Side-chain swaps in a nanobody against a Klosneuvirinae ASCH domain-containing protein

The target is an ASCH domain-containing protein from Klosneuvirinae.

Target sequence: MDKIVLSKEIQQPYLDWIKSGEKVYEGRLKTKIEEWGLKIGRRIKFYDKENPDSWVLIDVTSLPTFADFGTAYDVLGSELIPHKTKNEVIKLYNDLFHNSDEKINDTEPSQMIKDKGVIAFGMRVITMRPLLQ

Starting nanobody (VHH) binder, numbered sequentially along the chain: QVQLVESGGGLVQAGGSLRLSCAASGFSIRNSIAHWYRQAPGKEREWVAAISPSGGATHYADSVKGRFTISRDNAKNTVYLQMNSLKPEDTAVYYCNVDDSARKPFRIWYWGQGTQVTVSA

In silico complex, binder last:
């Protein structure tokens, strides 16, 4: 059966961390994952908008649900976001996902994240470009 | 050879309890996040629970929170799911899912064969 491939932009250094195997889970708002229709076995091409010749092809291996990115980090740790502390991860996602005029704090999830929840899907790397040495 | 083998399923009356086990061989689970899933006939596979490599952090689907407990014994290379207050809606094949985190960058995600849980009214 031919796989449907979703193509999605991802920022560096996260793309390189997927390629190296350090980052194994990609976290998004639950509503976004549902909008994409992701299921186990779906295939995604992640690419760097600034250098589209850099990409990785992954299959979705798991779709655990979390209340927020801090709770996801408690379970998934560096496999969600390498080289960051829990509070750095909370701040990172609050900066991306918050209601208009919401006061952001660095140690608690934004109200948008609390309301929507999180899926942090697991990724199995199929192939990549450029290939790892 | 890498294997995951689930066990502990069976027929149980509503309100009863079962303890599922997932024994890994061929690799150590101590560095792996472990998951339980379930699949009822005609339904999509549903995530149930996850546990951090040390066992220090757990998380559950809303439908099982407060009734199910995921745990692990890294010395026995085994993951468990304690299921209490079982309901007919919990009837499903239960699967564990663990990766071999020592294989980088091309990790292999393993699934067991599943164990049947049937909850009668």
């Amino acid at each position: 059966m031919d796989k449907i491939v979703l193509s999605k932009e991802i920022q560096q250094p996260y793309l390189d961390w997927i390629k190296s195997g350090e980052k194994v889970y990609e976290g998004r708002l639950k509503t976004k994952i549902e909008e994409w229709g992701l299921k186990i076995g779906r295939r995604i091409k992640f690419y760097d908008k600034e250098n589209p010749d850099s990409w990785v092809l992954i299959d979705v291996t798991s779709l655990p649900t979390f209340a927020d990115f801090g709770t996801a980090y408690d379970v998934l740790g560096s496999e969600l976001i390498p080289h960051k502390t829990k509070n750095e991860v909370i701040k990172l996602y609050n900066d991306l996902f918050h209601n208009s005029d919401e006061k952001i704090n660095d140690t608690e999830p934004s109200q948008m994240i609390k309301d929507k929840g999180v899926i942090a899907f697991g990724m199995r790397v199929i192939t990549m470009r450029p290939l790892l040495q | 050879q890498v294997q995951l083998v689930e066990s502990g399923g069976g027929l149980v009356q509503a309100g009863g309890s079962l303890r599922l086990s997932c024994a890994a061989s061929g690799f150590s689970i101590r560095n792996s996040i472990a998951h339980w899933y379930r699949q009822a006939p005609g339904k999509e596979r549903e995530w149930v629970a996850a546990i951090s490599p040390s066992g220090g952090a757990t998380h559950y689907a809303d439908s099982v929170k407060g009734r199910f407990t995921i745990s692990r014994d890294n010395a026995k290379n085994t993951v468990y799911l304690q299921m209490n207050s079982l309901k007919p809606e919990d009837t499903a094949v239960y699967y564990c899912n663990v990766d071999d985190s020592a294989r980088k960058p091309f990790r292999i995600w393993y699934w067991g064969q599943g164990t049947q849980v049937t909850v009668s009214a």

All structures and binding effects here are computed, and only experiments could confirm them.

1. Swapping W to F at position 109, in the binder's CDR3, leaves predicted affinity about the same. W109 lies against target V24, Y25, T61 and R124; the smaller ring keeps T61 and R124, gives up the other two and reaches M123. The full indole therefore seems dispensable. The starting sequence remains the best design so far.

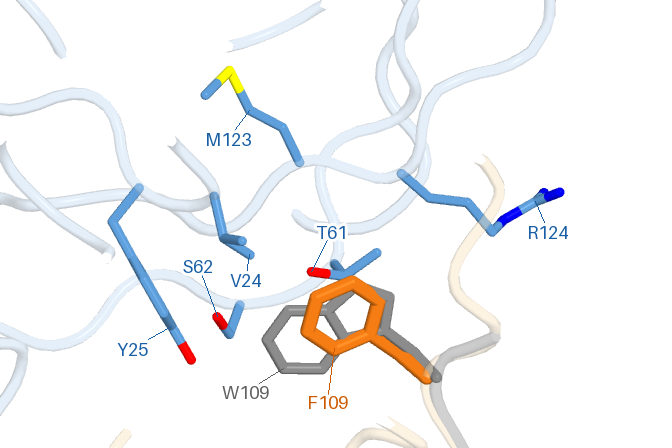
W to F at position 109, with the old side chain gray, the new one orange and target residues, including V24, Y25, T61 and R124, blue. In every panel, a dashed line is a polar contact in that particular model; the description keeps to bonds found in a majority of the models.

2. With H to Y at position 59, in CDR2, computed binding goes up sharply. H59 hydrogen-bonds to the backbone of target T65 and touches F66 and T71. Tyrosine bonds to the A67 backbone instead and rests against T65, F66, A67 and T71. Its longer aromatic side chain probably covers this loop more fully while still supplying a polar anchor. This becomes the best design so far.

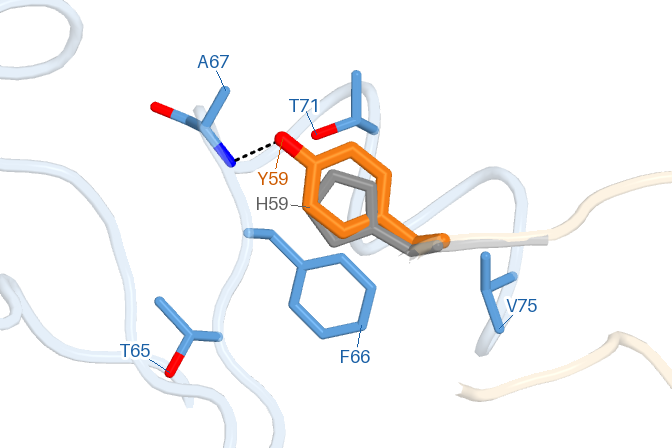
H to Y at position 59, beside target T65, F66, A67 and T71.

3. Combining H to I at position 35 (CDR1) with S to K at position 52 (CDR2) is predicted to impair binding severely. H35 hydrogen-bonds to target Y25 and contacts P64, whereas isoleucine, which cannot form that bond, meets F66. K52 keeps serine's contact with target V75 and bonds to the D74 backbone. The binder shifts, and its I33 loses target Y25, L76 and E79. Either swap could be responsible, and neither is kept.

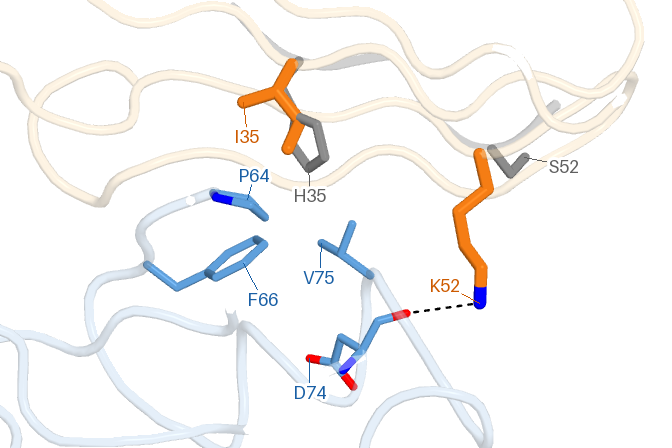
H to I at position 35 and S to K at position 52, near target P64, F66, D74 and V75, with the old binder superimposed on the new pose.

4. Predicted affinity decreases greatly with I to F at position 33, in CDR1. Isoleucine fits against target Y25, L76 and E79, but the variant cannot be placed reliably on the target. A rigid aromatic ring may be too bulky for this space. The swap is dropped.

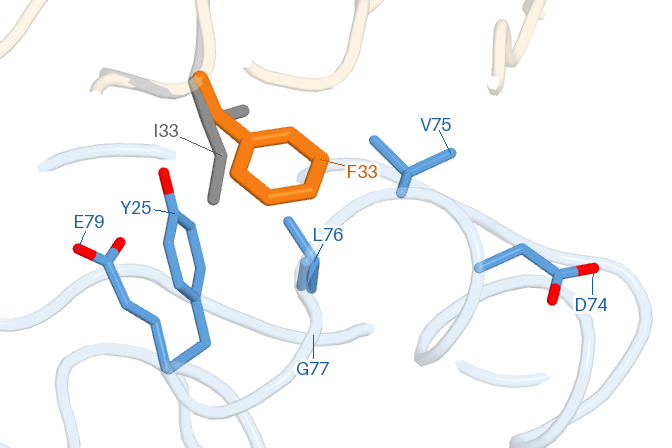
I to F at position 33, overlaid on the earlier pose near target Y25, V75, L76 and E79.

5. Changing F to L at position 106, in CDR3, sends computed binding far down. F106 lies on V125, I126 and M128, a hydrophobic stretch of target strand, and with leucine no dependable binding mode emerges. Since both residues are nonpolar, the ring's size and flat shape probably matter. The binder retains F106.

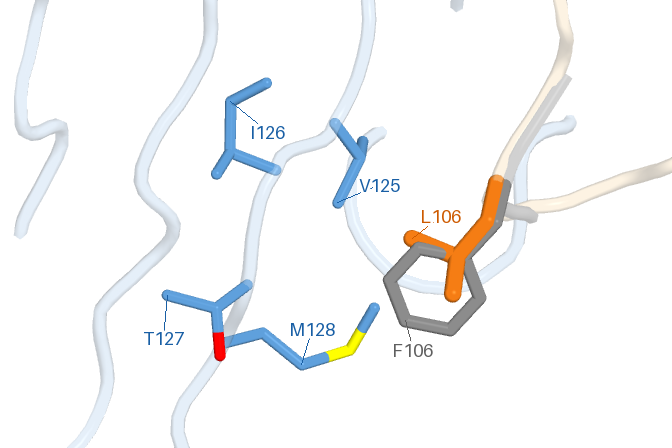
F to L at position 106, beside target V125, I126, T127 and M128.

6. A design with K to H at position 104, in CDR3, shows a large decrease in predicted affinity. Lysine contacts only target G21, yet the histidine variant's placement is uncertain. That modest contact does not explain so large an effect. The swap is discarded.

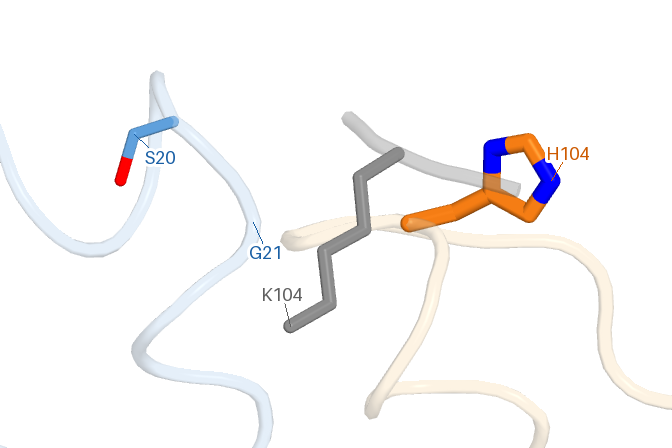
K to H at position 104, overlaid on the earlier pose near target S20 and G21.

7. Together, I to V at position 33 (CDR1) and D to L at position 99 (CDR3) are predicted to improve binding. Valine keeps target L76 and trades Y25 and E79 for V75. D99 sits near the similarly negative target E79; leucine removes that charge and contacts V24. Binder Y37 gains a hydrogen bond to target S62, and binder R107 one to the target's G21 backbone, although binder H35 loses its packing against target Y25. Relief of repulsion is a plausible cause, but neither swap is tested alone. Both enter the best design so far.

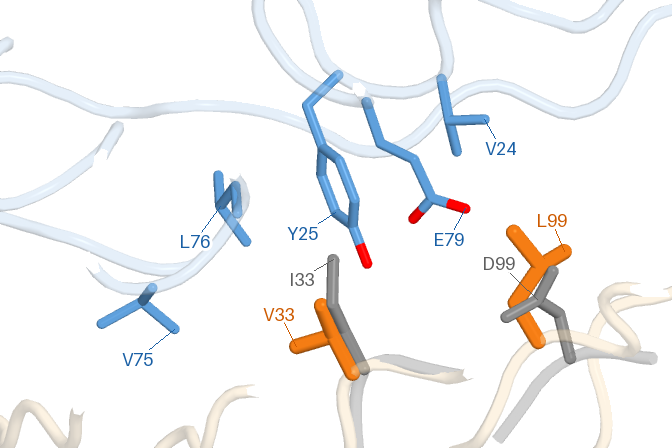
I to V at position 33 and D to L at position 99, among target V24, Y25, V75, L76 and E79.

8. Computed binding goes down steeply after I to F at position 51, in CDR2. Isoleucine only grazes target V75, and the variant has no well-defined position on the target. Residue 51 may mainly support the binder's own loop, which a larger ring could distort. The swap is not kept.

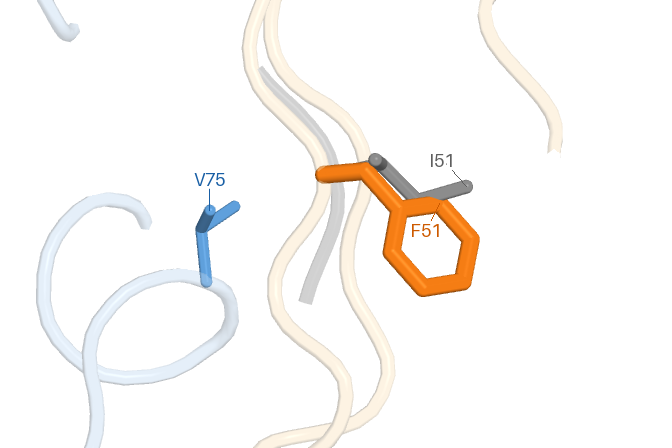
I to F at position 51, overlaid on the earlier pose near target V75.

9. Swapping I to P at position 51 greatly decreases predicted affinity. Again the complex is poorly defined, and the faint contact with target V75 hardly accounts for it. Proline restricts the backbone and lacks an amide hydrogen, so both results here are consistent with a structural role for isoleucine, which stays.

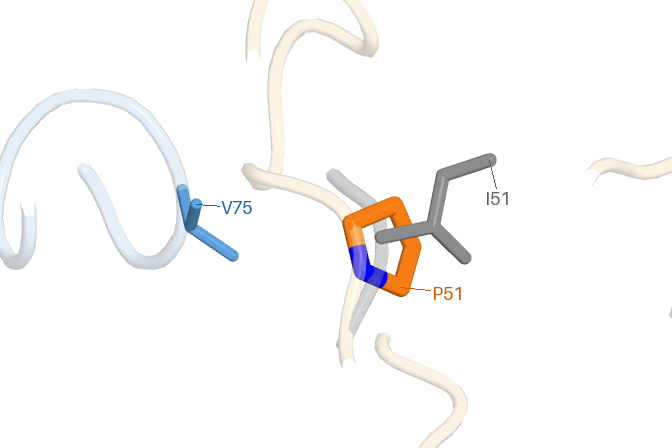
I to P at position 51, overlaid on the earlier pose near target V75.

10. Pairing P to S at position 105 with W to H at position 109, both in CDR3, is predicted to impair binding heavily. In the best design so far, P105 touches target S20 and M128, while W109 spans V24, Y25, T61, S62 and G122 to R124, hydrogen-bonding to T61 and the M123 backbone. The variant yields no trustworthy arrangement. Both replacements are more polar and may pack less well, but their effects cannot be separated. Both are dropped.

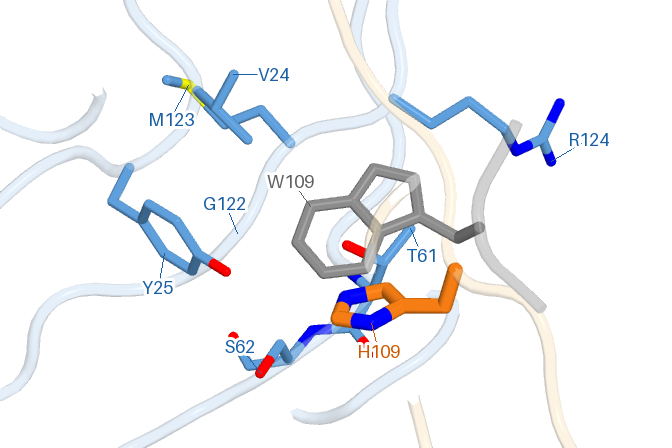
W to H at position 109, overlaid on the earlier pose near target V24, Y25, T61, M123 and R124.

11. With Y to E at position 59 (CDR2) and F to V at position 106 (CDR3), computed binding falls a long way. Glutamate retains only target F66, losing the A67 backbone bond, and valine makes no lasting contact where phenylalanine meets target V125 and M128. Binder P105 and W109 also lose contacts. Removing both rings probably weakens two separate patches, in unknown proportions. Neither swap is carried forward.

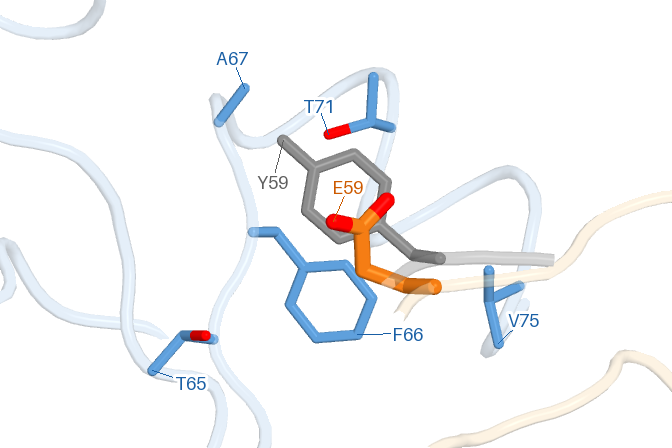
Y to E at position 59, beside target T65, F66, A67 and T71.

12. Predicted affinity decreases sharply for P to N at position 105, in CDR3. Proline rests on target S20 and M128, whereas asparagine merely brushes S20. Its binder neighbors suffer too: K104 leaves target G21, and F106 leaves target V125. This suggests that proline's rigidity holds the loop in a shape that fits the target. P105 stays.

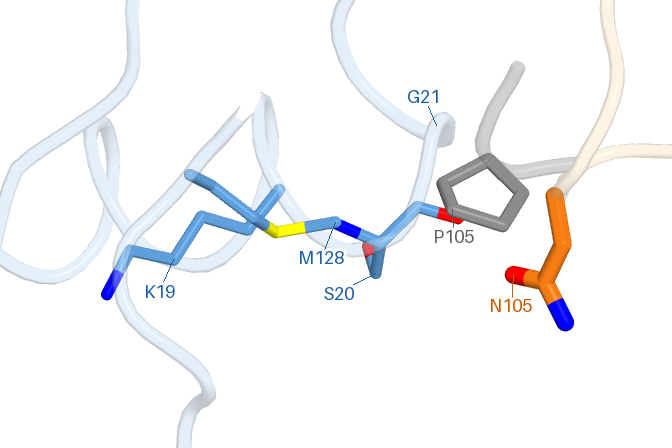
P to N at position 105, beside target K19, S20, G21 and M128.

13. Changing W to L at position 109, in CDR3, increases predicted affinity. Leucine keeps only target T61 and R124 from tryptophan's broad footprint and forfeits its hydrogen bonds. Elsewhere, binder N97 gains a bond to the target's T61 backbone, and binder H35 and P105 reach target S62 and K19, respectively. Some contacts lapse, including that of binder L99 with target V24. A compact aliphatic residue may let its neighbors settle better than the aromatic ones do. This is now the best design so far.

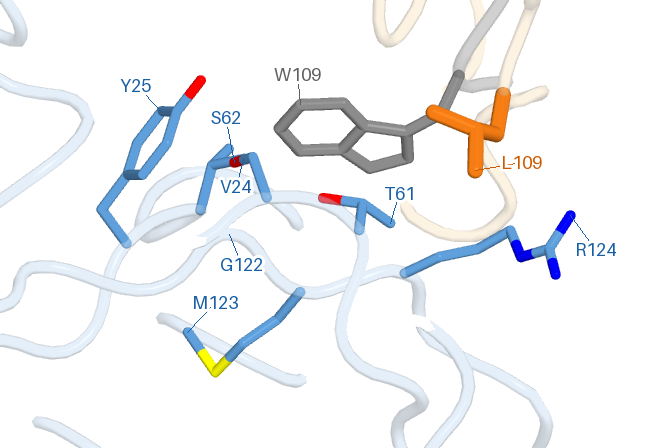
W to L at position 109, beside target V24, Y25, T61, M123 and R124.

14. The swap of V to Y at position 33, in CDR1, is predicted to impair binding greatly. Valine touches target L76, but the variant docks differently, with tyrosine against target Q12 and S54 and hydrogen-bonded to D48 and N51. As with phenylalanine, the original site appears to lack room for a ring. V33 is retained.

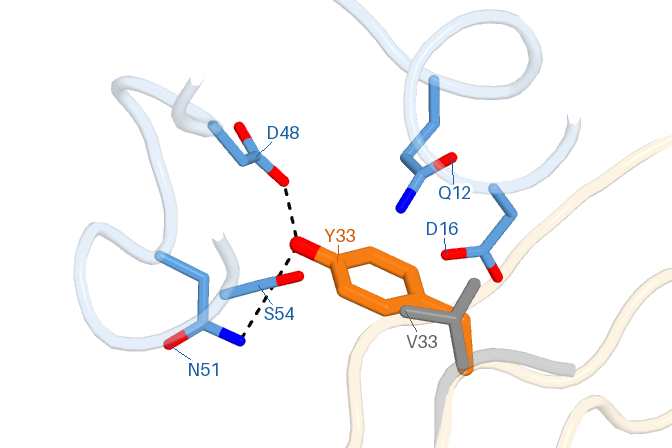
V to Y at position 33, near target Q12, D48, N51 and S54, with the old binder superimposed on the new pose.

15. When F to L at position 106 accompanies R to D at position 107, both in CDR3, computed binding drops steeply. Leucine holds target V125 but loses I126 and M128. R107 forms a salt bridge with target E79, bonds to the G21 backbone and contacts V24; aspartate only skims target R124. Binder K104 takes over the salt bridge and backbone bond, apparently without compensating. Reversing the charge near E79 is probably unfavorable, but the leucine swap alone is already costly in design 5. Neither is kept.

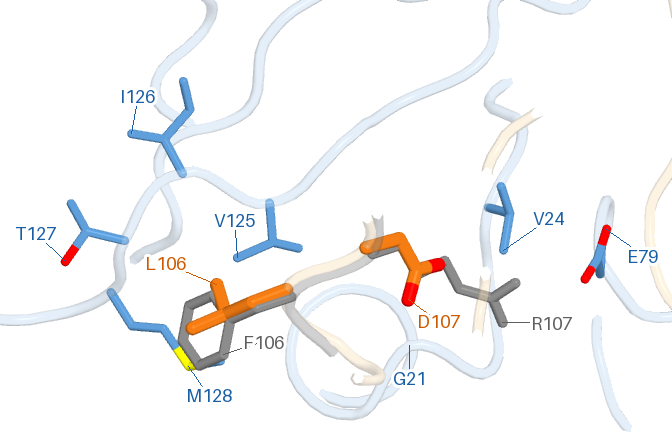
F to L at position 106 and R to D at position 107, among target G21, V24, E79, V125, I126 and M128.

The best design overall is design 13, with predicted binding far above the start and a confidently modelled interface. It carries I to V at position 33, H to Y at position 59, D to L at position 99 and W to L at position 109.

Final sequence: QVQLVESGGGLVQAGGSLRLSCAASGFSIRNSVAHWYRQAPGKEREWVAAISPSGGATYYADSVKGRFTISRDNAKNTVYLQMNSLKPEDTAVYYCNVLDSARKPFRILYWGQGTQVTVSA

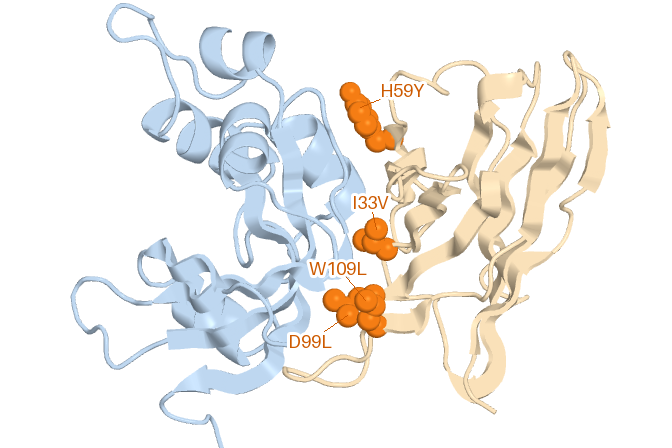
The final complex, with the target pale blue, the binder pale orange and side chains that differ from the start as orange spheres.

Against this target, the predictions favor a binder with two aromatic anchors: tyrosine at 59 on the target's T65 to A67 loop, and phenylalanine at 106 on its V125 to M128 strand. They favor compact aliphatic residues at 33 and 109 and, less certainly, leucine over an acid at 99. Binder I51, K104 and P105 are best preserved, possibly for loop shape. On evidence from paired swaps only, so are H35, which bonds to target Y25, S52 beside target V75, and the positive R107 opposite target E79. Binder framework residues Y37, E44, W47 and W111 complete the modelled interface but are untested. The predictions disfavor rings at 33, smaller side chains at 106 and, more tentatively, acids at 59 or 107.